Designing an antibody against a bacterial XRE-family regulator

The target is a bacterial transcriptional regulator of the XRE family, possibly just one domain of the protein. The binding site is largely helical, with adjoining loops, and carries many charged side chains.

Target sequence: MKKQVEMCLGDQIRSERYRKNLSQLSLSQQCGLHRSYIGLIERGEKNITVINCMKVANALGISLSELIARVESSLISRDCLAEVS

The binder is an antibody Fv with a heavy chain (HC) and a light chain (LC).

Starting sequence: VH: DVQLQESGPSLVKPSQTLSLTCSVTGDSITNLELSWIRKFPGNRLEYMGFVNHNGILYYNPSLKSRISITRDTSKNQYYLDLNSVTTEDTATYYCANSRGAYWGQGTLVTVSA VL: DIVLTQSPATLSVTPGNSVSLSCRASQSVDADLHWYQQKSHESPRLLIKYATRLLSGIPSRFSGSGSGTDFTLSINSVETEDFGMYFCQQDGSPPPTFGGGTKLEIK

Backbone model:
Amino acid sequence: MKKQVEMCLGDQIRSERYRKNLSQLSLSQQCGLHRSYIGLIERGEKNITVINCMKVANALGISLSELIARVESSLISRDCLAEVS
Amino acid sequence: DVQLQESGPSLVKPSQTLSLTCSVTGDSITNLELSWIRKFPGNRLEYMGFVNHNGILYYNPSLKSRISITRDTSKNQYYLDLNSVTTEDTATYYCANSRGAYWGQGTLVTVSA
Amino acid sequence: DIVLTQSPATLSVTPGNSVSLSCRASQSVDADLHWYQQKSHESPRLLIKYATRLLSGIPSRFSGSGSGTDFTLSINSVETEDFGMYFCQQDGSPPPTFGGGTKLEIK
């Protein structure tokens, strides 16, 4: 469940960043977070704080509530399942 | 298991619209994010675009207004339209889930006068 | 667009020997670098996600390393089924881009 949420959140952030044609570096600059942190979030490797999630959402031009709604709607997605080696 | 299969014409004339279908079995497309990728002669791969679980679209700027990706959840299918094709659009076209684990077999589309 | 340069273009190897395939990015892609195999008349097959994560069902002789701009796919003790094309792909910066590929062939 925790990994699934982190993966789905990462996917939704990446999709919106792509829609805005932003690199991870550009997004990091717009939200005041390190580019490595954006990378970790998008790969599902970081449990983001609510405040940082709000910074990312605002930089993407969407509300935190909309971002979370997209995450919740995608939680059953096969694409969000953790990959195990 | 999720399976993807591309279908459509193998020959398209220049200036026409290339239209392909990706049929999905094993899961509902509301649970998938799907990408279109093409492979040109000479082994060059190009990422074309995606449609995510919520219907959000991304298109490679190199394809600009020529590309359209749509889906029909009742038929469990995705569609690719590429307008105003030239011989440079000759390629094998693939649909794949965006995480890369499921790929269709690919379909060769030749653009020739 | 981020350019991925794969080297060598062709790599000839006797089965049983080990090889390393290189992928260099024109700008940092952090760890958002993936490796695909494509054999003749087949679809691409994802081997490695996020530079180092081996996909389920891929033999353990495959491994990936690197971050930033320099990445390596290693195959320990190449088997006859491993011959084919290998592509790296990045999706850290839009548009996603692919390398030109390395052809792994029998010596």
């Amino acid at each position: 469940m925790k990994k699934q949420v982190e993966m789905c959140l990462g996917d939704q952030i990446r999709s919106e960043r792509y829609r805005k044609n932003l690199s991870q570096l550009s997004l990091s600059q717009q939200c005041g977070l390190h580019r490595s942190y954006i990378g970790l979030i998008e790969r599902g490797e970081k449990n983001i704080t609510v405040i940082n999630c709000m910074k990312v959402a605002n930089a993407l031009g969407i509300s935190l509530s909309e971002l979370i709604a997209r995450v919740e709607s995608s939680l059953i997605s096969r694409d969000c399942l953790a990959e195990v080696s | 298991d999720v399976q993807l299969q591309e279908s459509g014409p193998s020959l398209v004339k220049p200036s026409q619209t290339l239209s392909l279908t990706c049929s999905v079995t094993g899961d509902s497309i509301t649970n998938l994010e799907l990408s279109w990728i093409r492979k040109f002669p000479g082994n060059r791969l190009e990422y074309m675009g995606f449609v995510n679980h919520n219907g959000i679209l991304y298109y490679n700027p190199s394809l600009k207004s020529r590309i359209s990706i749509t889906r029909d959840t009742s038929k469990n299918q995705y569609y690719l339209d590429l307008n105003s094709v030239t011989t440079e659009d000759t390629a094998t076209y693939y649909c794949a889930n965006s995480r890369g684990a499921y790929w269709g077999q690919g379909t060769l589309v030749t653009v020739s006068a | 667009d981020i350019v991925l340069t794969q080297s060598p273009a062709t790599l000839s190897v006797t089965p049983g020997n080990s090889v390393s395939l290189s992928c260099r990015a024109s700008q940092s892609v952090d760890a958002d670098l993936h490796w695909y195999q494509q054999k003749s008349h087949e679809s691409p097959r994802l081997l490695i996600k996020y530079a180092t994560r081996l996909l389920s069902g891929i033999p353990s002789r495959f491994s990936g390393s690197g971050s930033g701009t320099d990445f390596t796919l290693s195959i320990n003790s190449v088997e006859t089924e491993d011959f084919g094309m290998y592509f790296c792909q990045q999706d850290g910066s839009p548009p996603p881009t692919f390398g030109g590929g390395t052809k792994l062939e029998i010596k």

Numbering is sequential along each chain. Binder residues are marked HC or LC, and unmarked residues belong to the target. All structures and effects on binding here are computed predictions, not measurements. Each step is compared with the parent sequence, the best design up to that point.

LC Asp32 forms a salt bridge with Arg43 and a hydrogen bond with Gln24. Does LC D32Q leave binding intact?

Prediction: Yes, and it improves it, so the mutation joins the parent sequence. The glutamine lies against both residues and hydrogen-bonds to Arg43. A longer neutral side chain may suffice because LC Asp30 already offers Arg43 a negative charge.

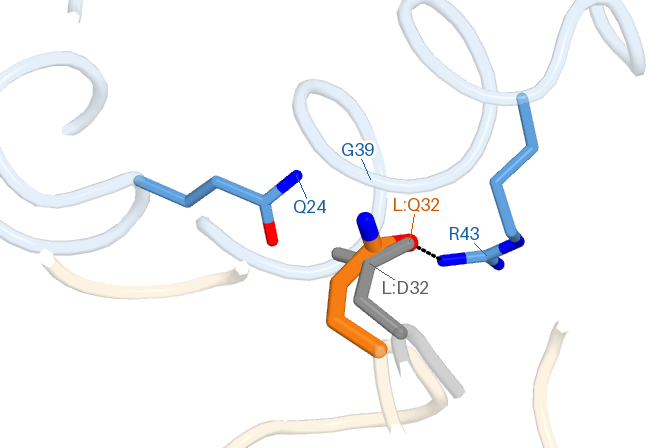
LC D32Q beside Gln24 and Arg43, with the old side chain gray, the new one orange and target residues blue. Each close-up shows one of several predicted models, with close polar atoms joined by dashes; the text goes by what most predictions agree on, which may be fewer bonds.

Would LC Q32Y, replacing that glutamine against Gln24 and Arg43, compromise the hold on the target?

Prediction: Yes, probably severely. No reliable bound arrangement emerges, so contacts cannot explain the loss, though the ring may be too bulky here.

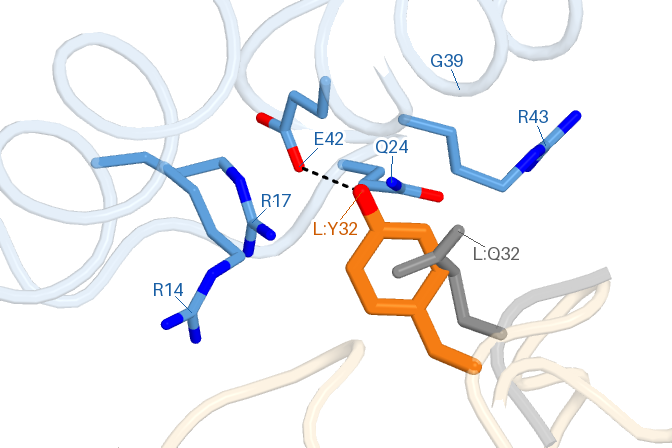
LC Q32Y near Gln24 and Arg43.

HC Glu33 contacts Arg14, Ser15 and Asp79, HC Ile56 touches Arg19, and HC Arg99 pairs with Asp11 and contacts Asp79. How do HC E33S, I56V and R99K change affinity?

Prediction: They probably leave it about unchanged and are not kept. The serine and lysine hydrogen-bond to Asp79, and the valine touches Ser15 and Arg19. The salt bridges to Arg14 and Asp11 vanish, suggesting that they are dispensable or that new contacts compensate.

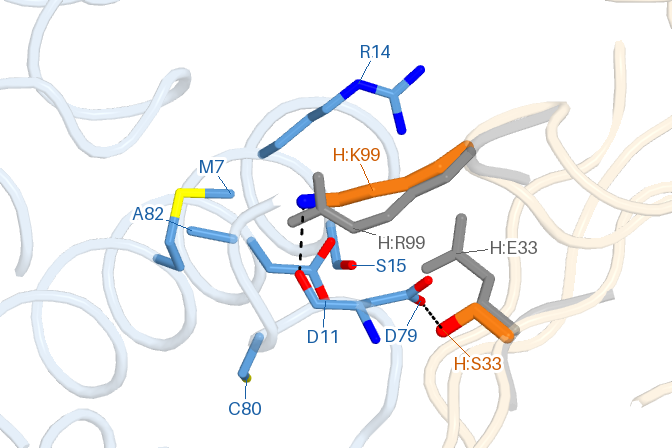
HC R99K and E33S near Asp11, Arg14 and Asp79.

HC His53 touches Ser74, LC Ala31 touches Arg43, LC Arg53 pairs with Glu45, and LC Leu54 grazes Val84. Does HC H53R with LC A31W, R53N and L54Y leave binding intact?

Prediction: No, the set impairs it. HC Arg53 pairs with Asp11, but the new LC residues make little contact, and salt bridges to Glu45 and Arg43 disappear. Those losses may outweigh the gain.

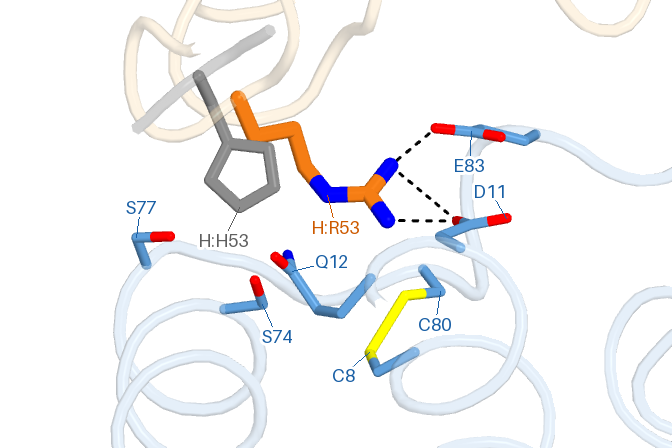
HC H53R near Asp11 and Ser74.

HC Asn31 makes a backbone hydrogen bond with Ser77, while LC Asp30 pairs with Arg43 and LC Arg53 with Glu45. Would HC N31S with LC D30Q and R53Q compromise the hold?

Prediction: Yes, it likely would. The serine keeps Ser77 and adds a backbone bond with Arg78. LC Gln30 turns to Arg35 and LC Gln53 hydrogen-bonds to Glu45. Trading two charge pairs for neutral contacts is a plausible cost.

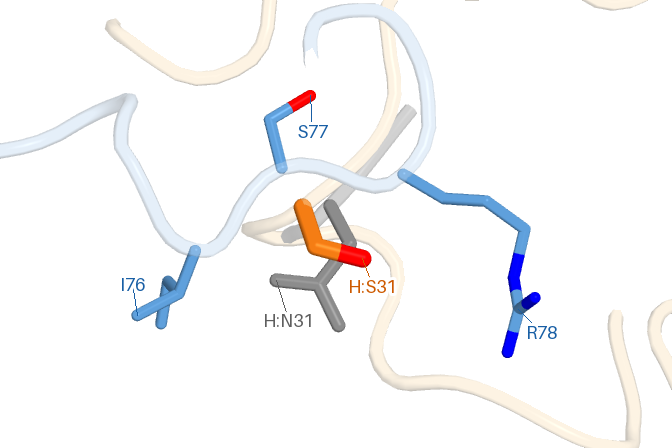
HC N31S beside Ser77 and Arg78.

HC Glu33 pairs with Arg14, hydrogen-bonds to Ser15 and sits near the like-charged Asp11. How does HC E33R change affinity?

Prediction: It probably lowers it sharply. The arginine pairs with Asp11 but now faces Arg14. Since serine was tolerated in an earlier combination, added bulk and repulsion seem likelier causes than the lost salt bridge.

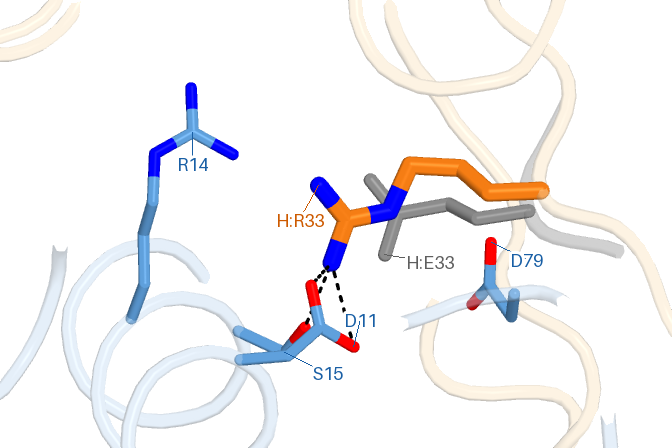
HC E33R between Asp11 and Arg14.

HC Phe50 rests against Ser15 and Tyr18. Does HC F50G leave binding intact?

Prediction: No, it impairs it badly. Glycine reaches neither residue, and nearby hydrogen bonds to Ser15 and Gln12 go too. Removing the ring probably leaves a hollow against the helix.

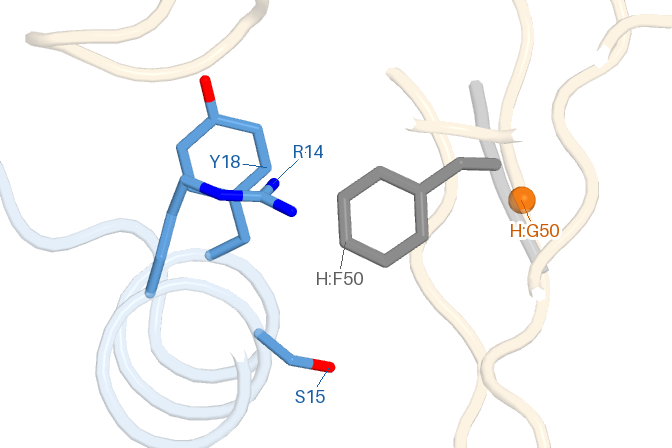
HC F50G opposite Ser15 and Tyr18.

Would HC F50I, replacing the same ring against Ser15 and Tyr18, compromise the hold?

Prediction: Yes, it likely weakens it. Isoleucine touches Tyr18 but misses Ser15, and the same two hydrogen bonds are lost. A branched hydrophobic group apparently fills the space only partly.

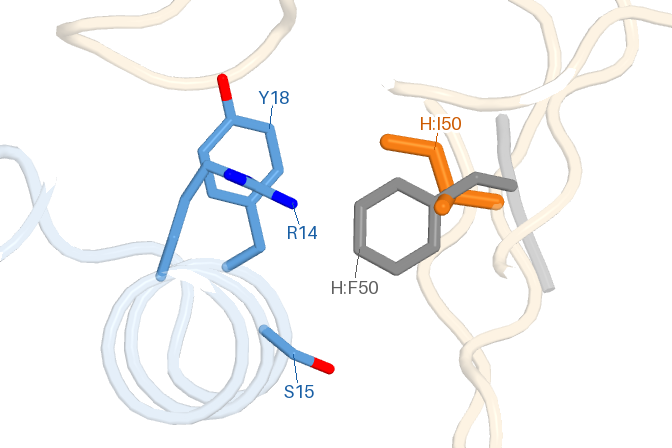
HC F50I opposite Ser15 and Tyr18.

HC Leu32 grazes Arg78, HC Arg99 contacts Asp11 and Asp79, HC Ala101 has no steady partner, and the LC Ser28 backbone bonds to Arg35. How do HC L32F, R99V and A101V with LC S28G change affinity?

Prediction: They probably raise it, and all four enter the parent sequence. HC Phe32 lies against Arg78, which also gains a hydrogen bond from HC Tyr102. HC Val99 touches Asp79 and Ala82, HC Val101 lacks steady contact, and LC Gly28 keeps the backbone bond. Aromatic rings suit arginine's flat charged group, which may help, but no mutation is isolated.

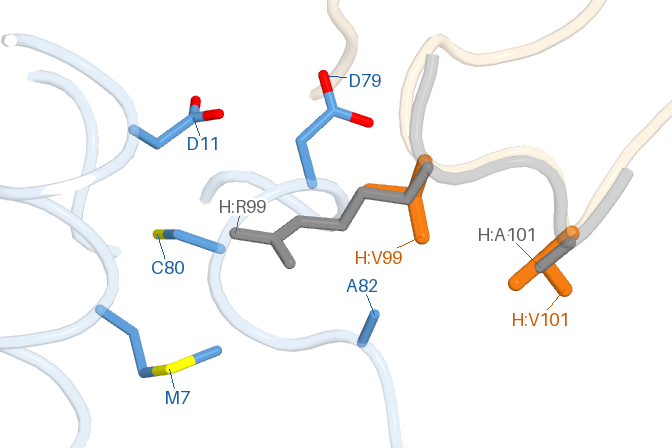
HC R99V and A101V near Asp11, Asp79 and Ala82.

HC Asn54 hydrogen-bonds to Gln12 and Ser73, LC Leu54 grazes Val84, and LC Pro96 touches Tyr18. Does HC N54S with LC L54F and P96G leave binding intact?

Prediction: Yes, and it improves it, so all three are carried forward. The new residues make little or no contact, but HC His53 gains hydrogen bonds to Ser73 and the Arg70 backbone. The smaller neighbour may let that histidine settle closer.

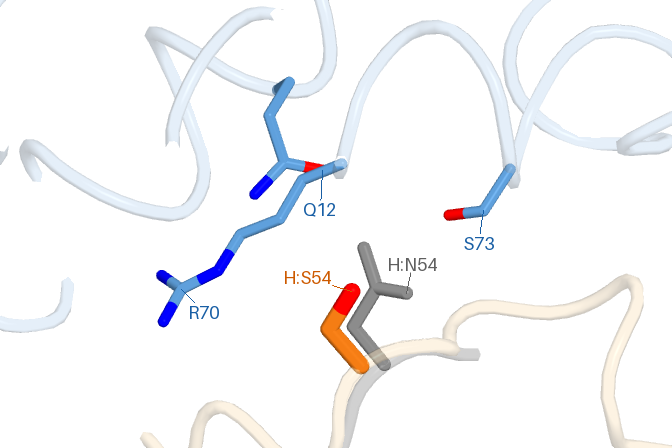
HC N54S near Gln12, Arg70 and Ser73.

HC Phe50 rests on Ser15 and Tyr18, LC Asp30 pairs with Arg43, LC Ser56 grazes Val84, and LC Gly96 grazes Tyr18. Would HC F50W with LC D30Q, S56L and G96I compromise the hold?

Prediction: Yes, probably greatly. The tryptophan keeps both contacts, the isoleucine reaches Tyr18, and the leucine finds no partner. The glutamine bonds to Gln24 and the backbone of Arg35 and Ser36 instead of Arg43. Crowding at Tyr18 or the lost salt bridge could be responsible.

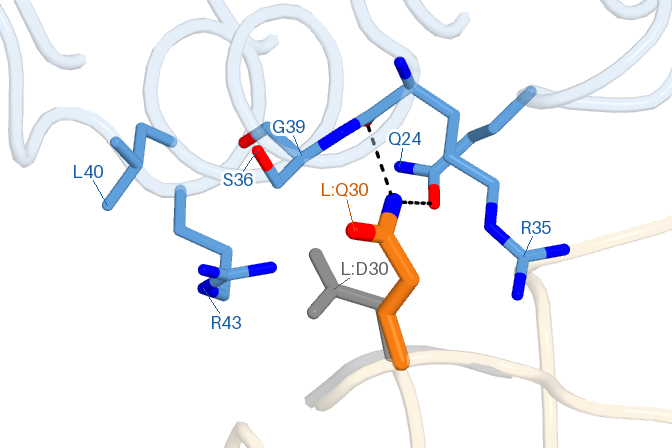
LC D30Q among Gln24, Arg35, Ser36 and Arg43.

HC Leu57 only brushes Arg19. How does HC L57F change affinity?

Prediction: It probably leaves it unchanged and is not kept. The ring is just as peripheral, so it presumably has little to gain.

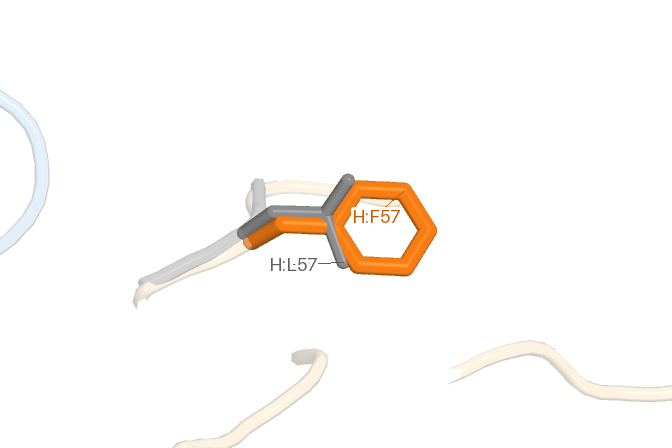
HC L57F, with no target residue close enough to be drawn.

HC His53 bonds to Arg70 and Ser73 and touches Ser74. Does HC H53T leave binding intact?

Prediction: Yes, essentially untouched, and the parent sequence stays. Threonine makes only glancing contacts, so the histidine's bonds seem inessential, which casts doubt on them as the source of the earlier gain.

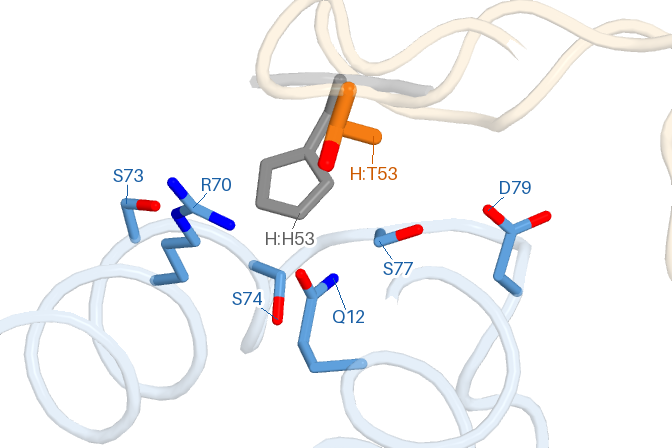
HC H53T near Arg70, Ser73 and Ser74.

Would HC F50M, again replacing the ring on Ser15 and Tyr18, compromise the hold?

Prediction: Yes, it likely loosens it. Methionine keeps Ser15 but loses Tyr18, the reverse of isoleucine. Covering both appears to take a broad ring.

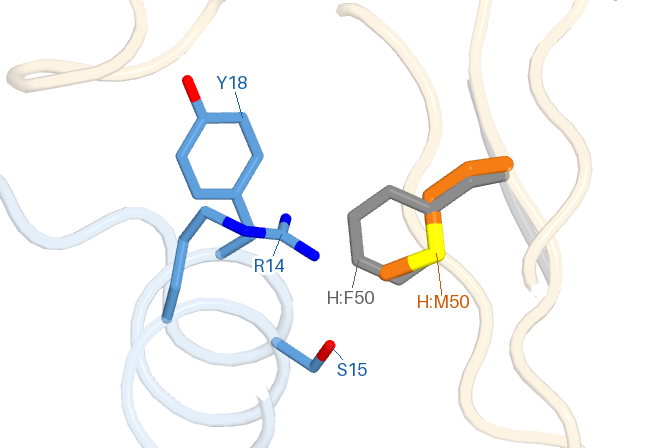
HC F50M opposite Ser15 and Tyr18.

HC Phe32 touches Arg78, LC Arg53 pairs with Glu45, LC Gly92 makes backbone bonds with Arg17 and Gln24, and LC Pro94 touches Tyr18, Asn21 and Leu22. How do HC F32L and LC R53Y, G92W and P94G change affinity?

Prediction: They probably lower it drastically. No dependable complex is modelled, leaving the cause open. Replacing glycine and proline could distort the closely fitted LC loop.

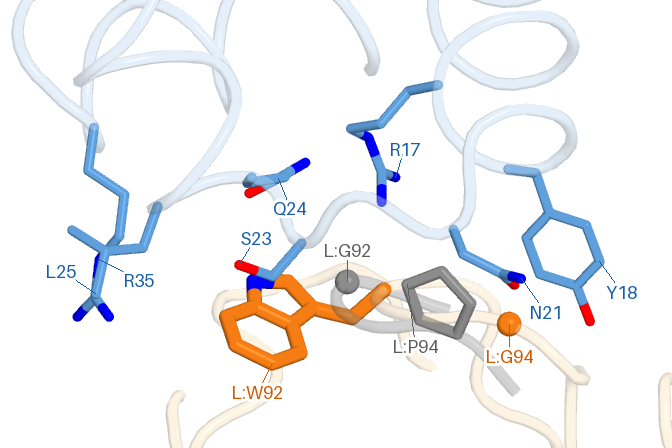
LC G92W and P94G near Arg17, Tyr18 and Gln24.

HC Phe50 covers Ser15 and Tyr18, HC Tyr102 bonds to Arg78, and LC Arg53 pairs with Glu45. Does HC F50Y and Y102P with LC R53K leave binding intact?

Prediction: No, the set impairs it severely. HC Tyr50 keeps both contacts and bonds to the Ser15 backbone, and the lysine keeps Glu45. The proline has no partner, however, and HC Val2, Asn31 and Phe32 also release Arg78. That collective loss is a plausible cause.

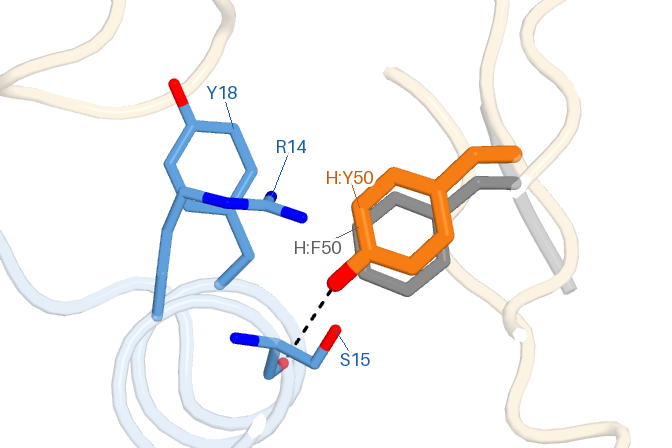
HC F50Y beside Ser15 and Tyr18.

HC Glu33 pairs with Arg14, HC Val99 touches Asp79, LC Gln32 contacts Gln24 and Arg43, and the LC Asp91 backbone bonds to Arg17 and Tyr18. Would HC E33R and V99R with LC Q32D and D91A compromise the hold?

Prediction: Yes, probably heavily. HC Arg33 pairs with Asp11 and LC Asp32 with Arg14 and Arg43. LC Ala91 bonds through its backbone to Arg14 and Tyr18, HC Arg99 merely grazes Glu83, and several Arg78 contacts disappear. HC E33R was costly alone and may be again.

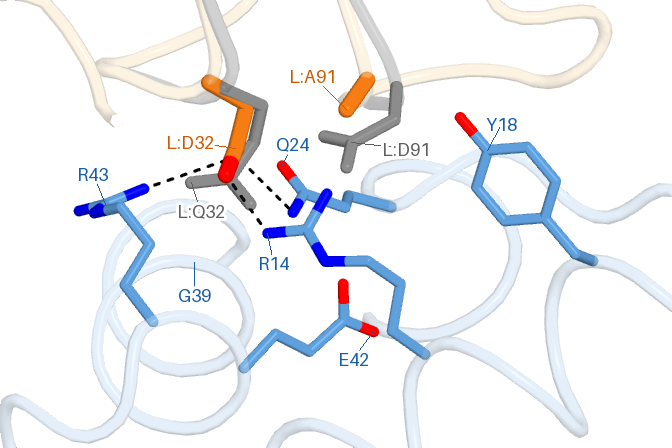
LC Q32D and D91A near Arg14, Tyr18, Gln24 and Arg43.

The best design carries HC L32F, N54S, R99V and A101V with LC S28G, D32Q, L54F and P96G. It is predicted to bind far better than the start, with a confidently modelled interface.

Final sequence: VH: DVQLQESGPSLVKPSQTLSLTCSVTGDSITNFELSWIRKFPGNRLEYMGFVNHSGILYYNPSLKSRISITRDTSKNQYYLDLNSVTTEDTATYYCANSVGVYWGQGTLVTVSA VL: DIVLTQSPATLSVTPGNSVSLSCRASQGVDAQLHWYQQKSHESPRLLIKYATRFLSGIPSRFSGSGSGTDFTLSINSVETEDFGMYFCQQDGSPPGTFGGGTKLEIK

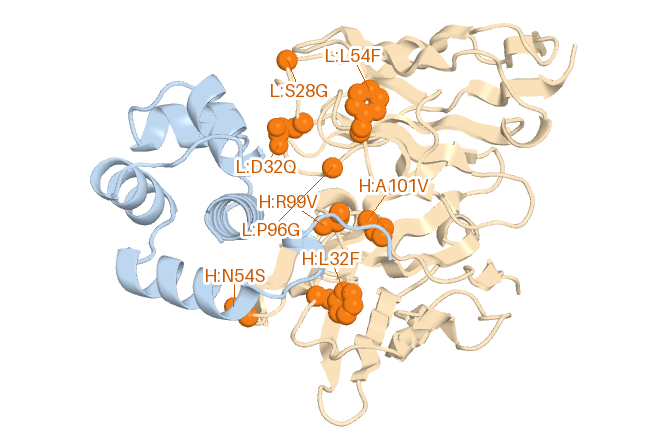
The final complex, with the target pale blue, the binder pale orange and side chains that differ from the start as orange spheres.

So what does this target want? The predictions most clearly favor phenylalanine at HC 50 against Ser15 and Tyr18, and glutamine at LC 32 against Gln24 and Arg43. On less direct evidence, they favor aromatic HC Phe32 and Tyr102 around Arg78, acidic LC Asp30 for Arg43, basic LC Arg53 for Glu45, and an LC loop that retains Gly92 and Pro94. HC 53 and 57 tolerate some change. They disfavor non-aromatic replacements at HC 50, tyrosine at LC 32, arginine at HC 33, and combinations that let go of Arg78. A new salt bridge alone is no sign of better predicted binding.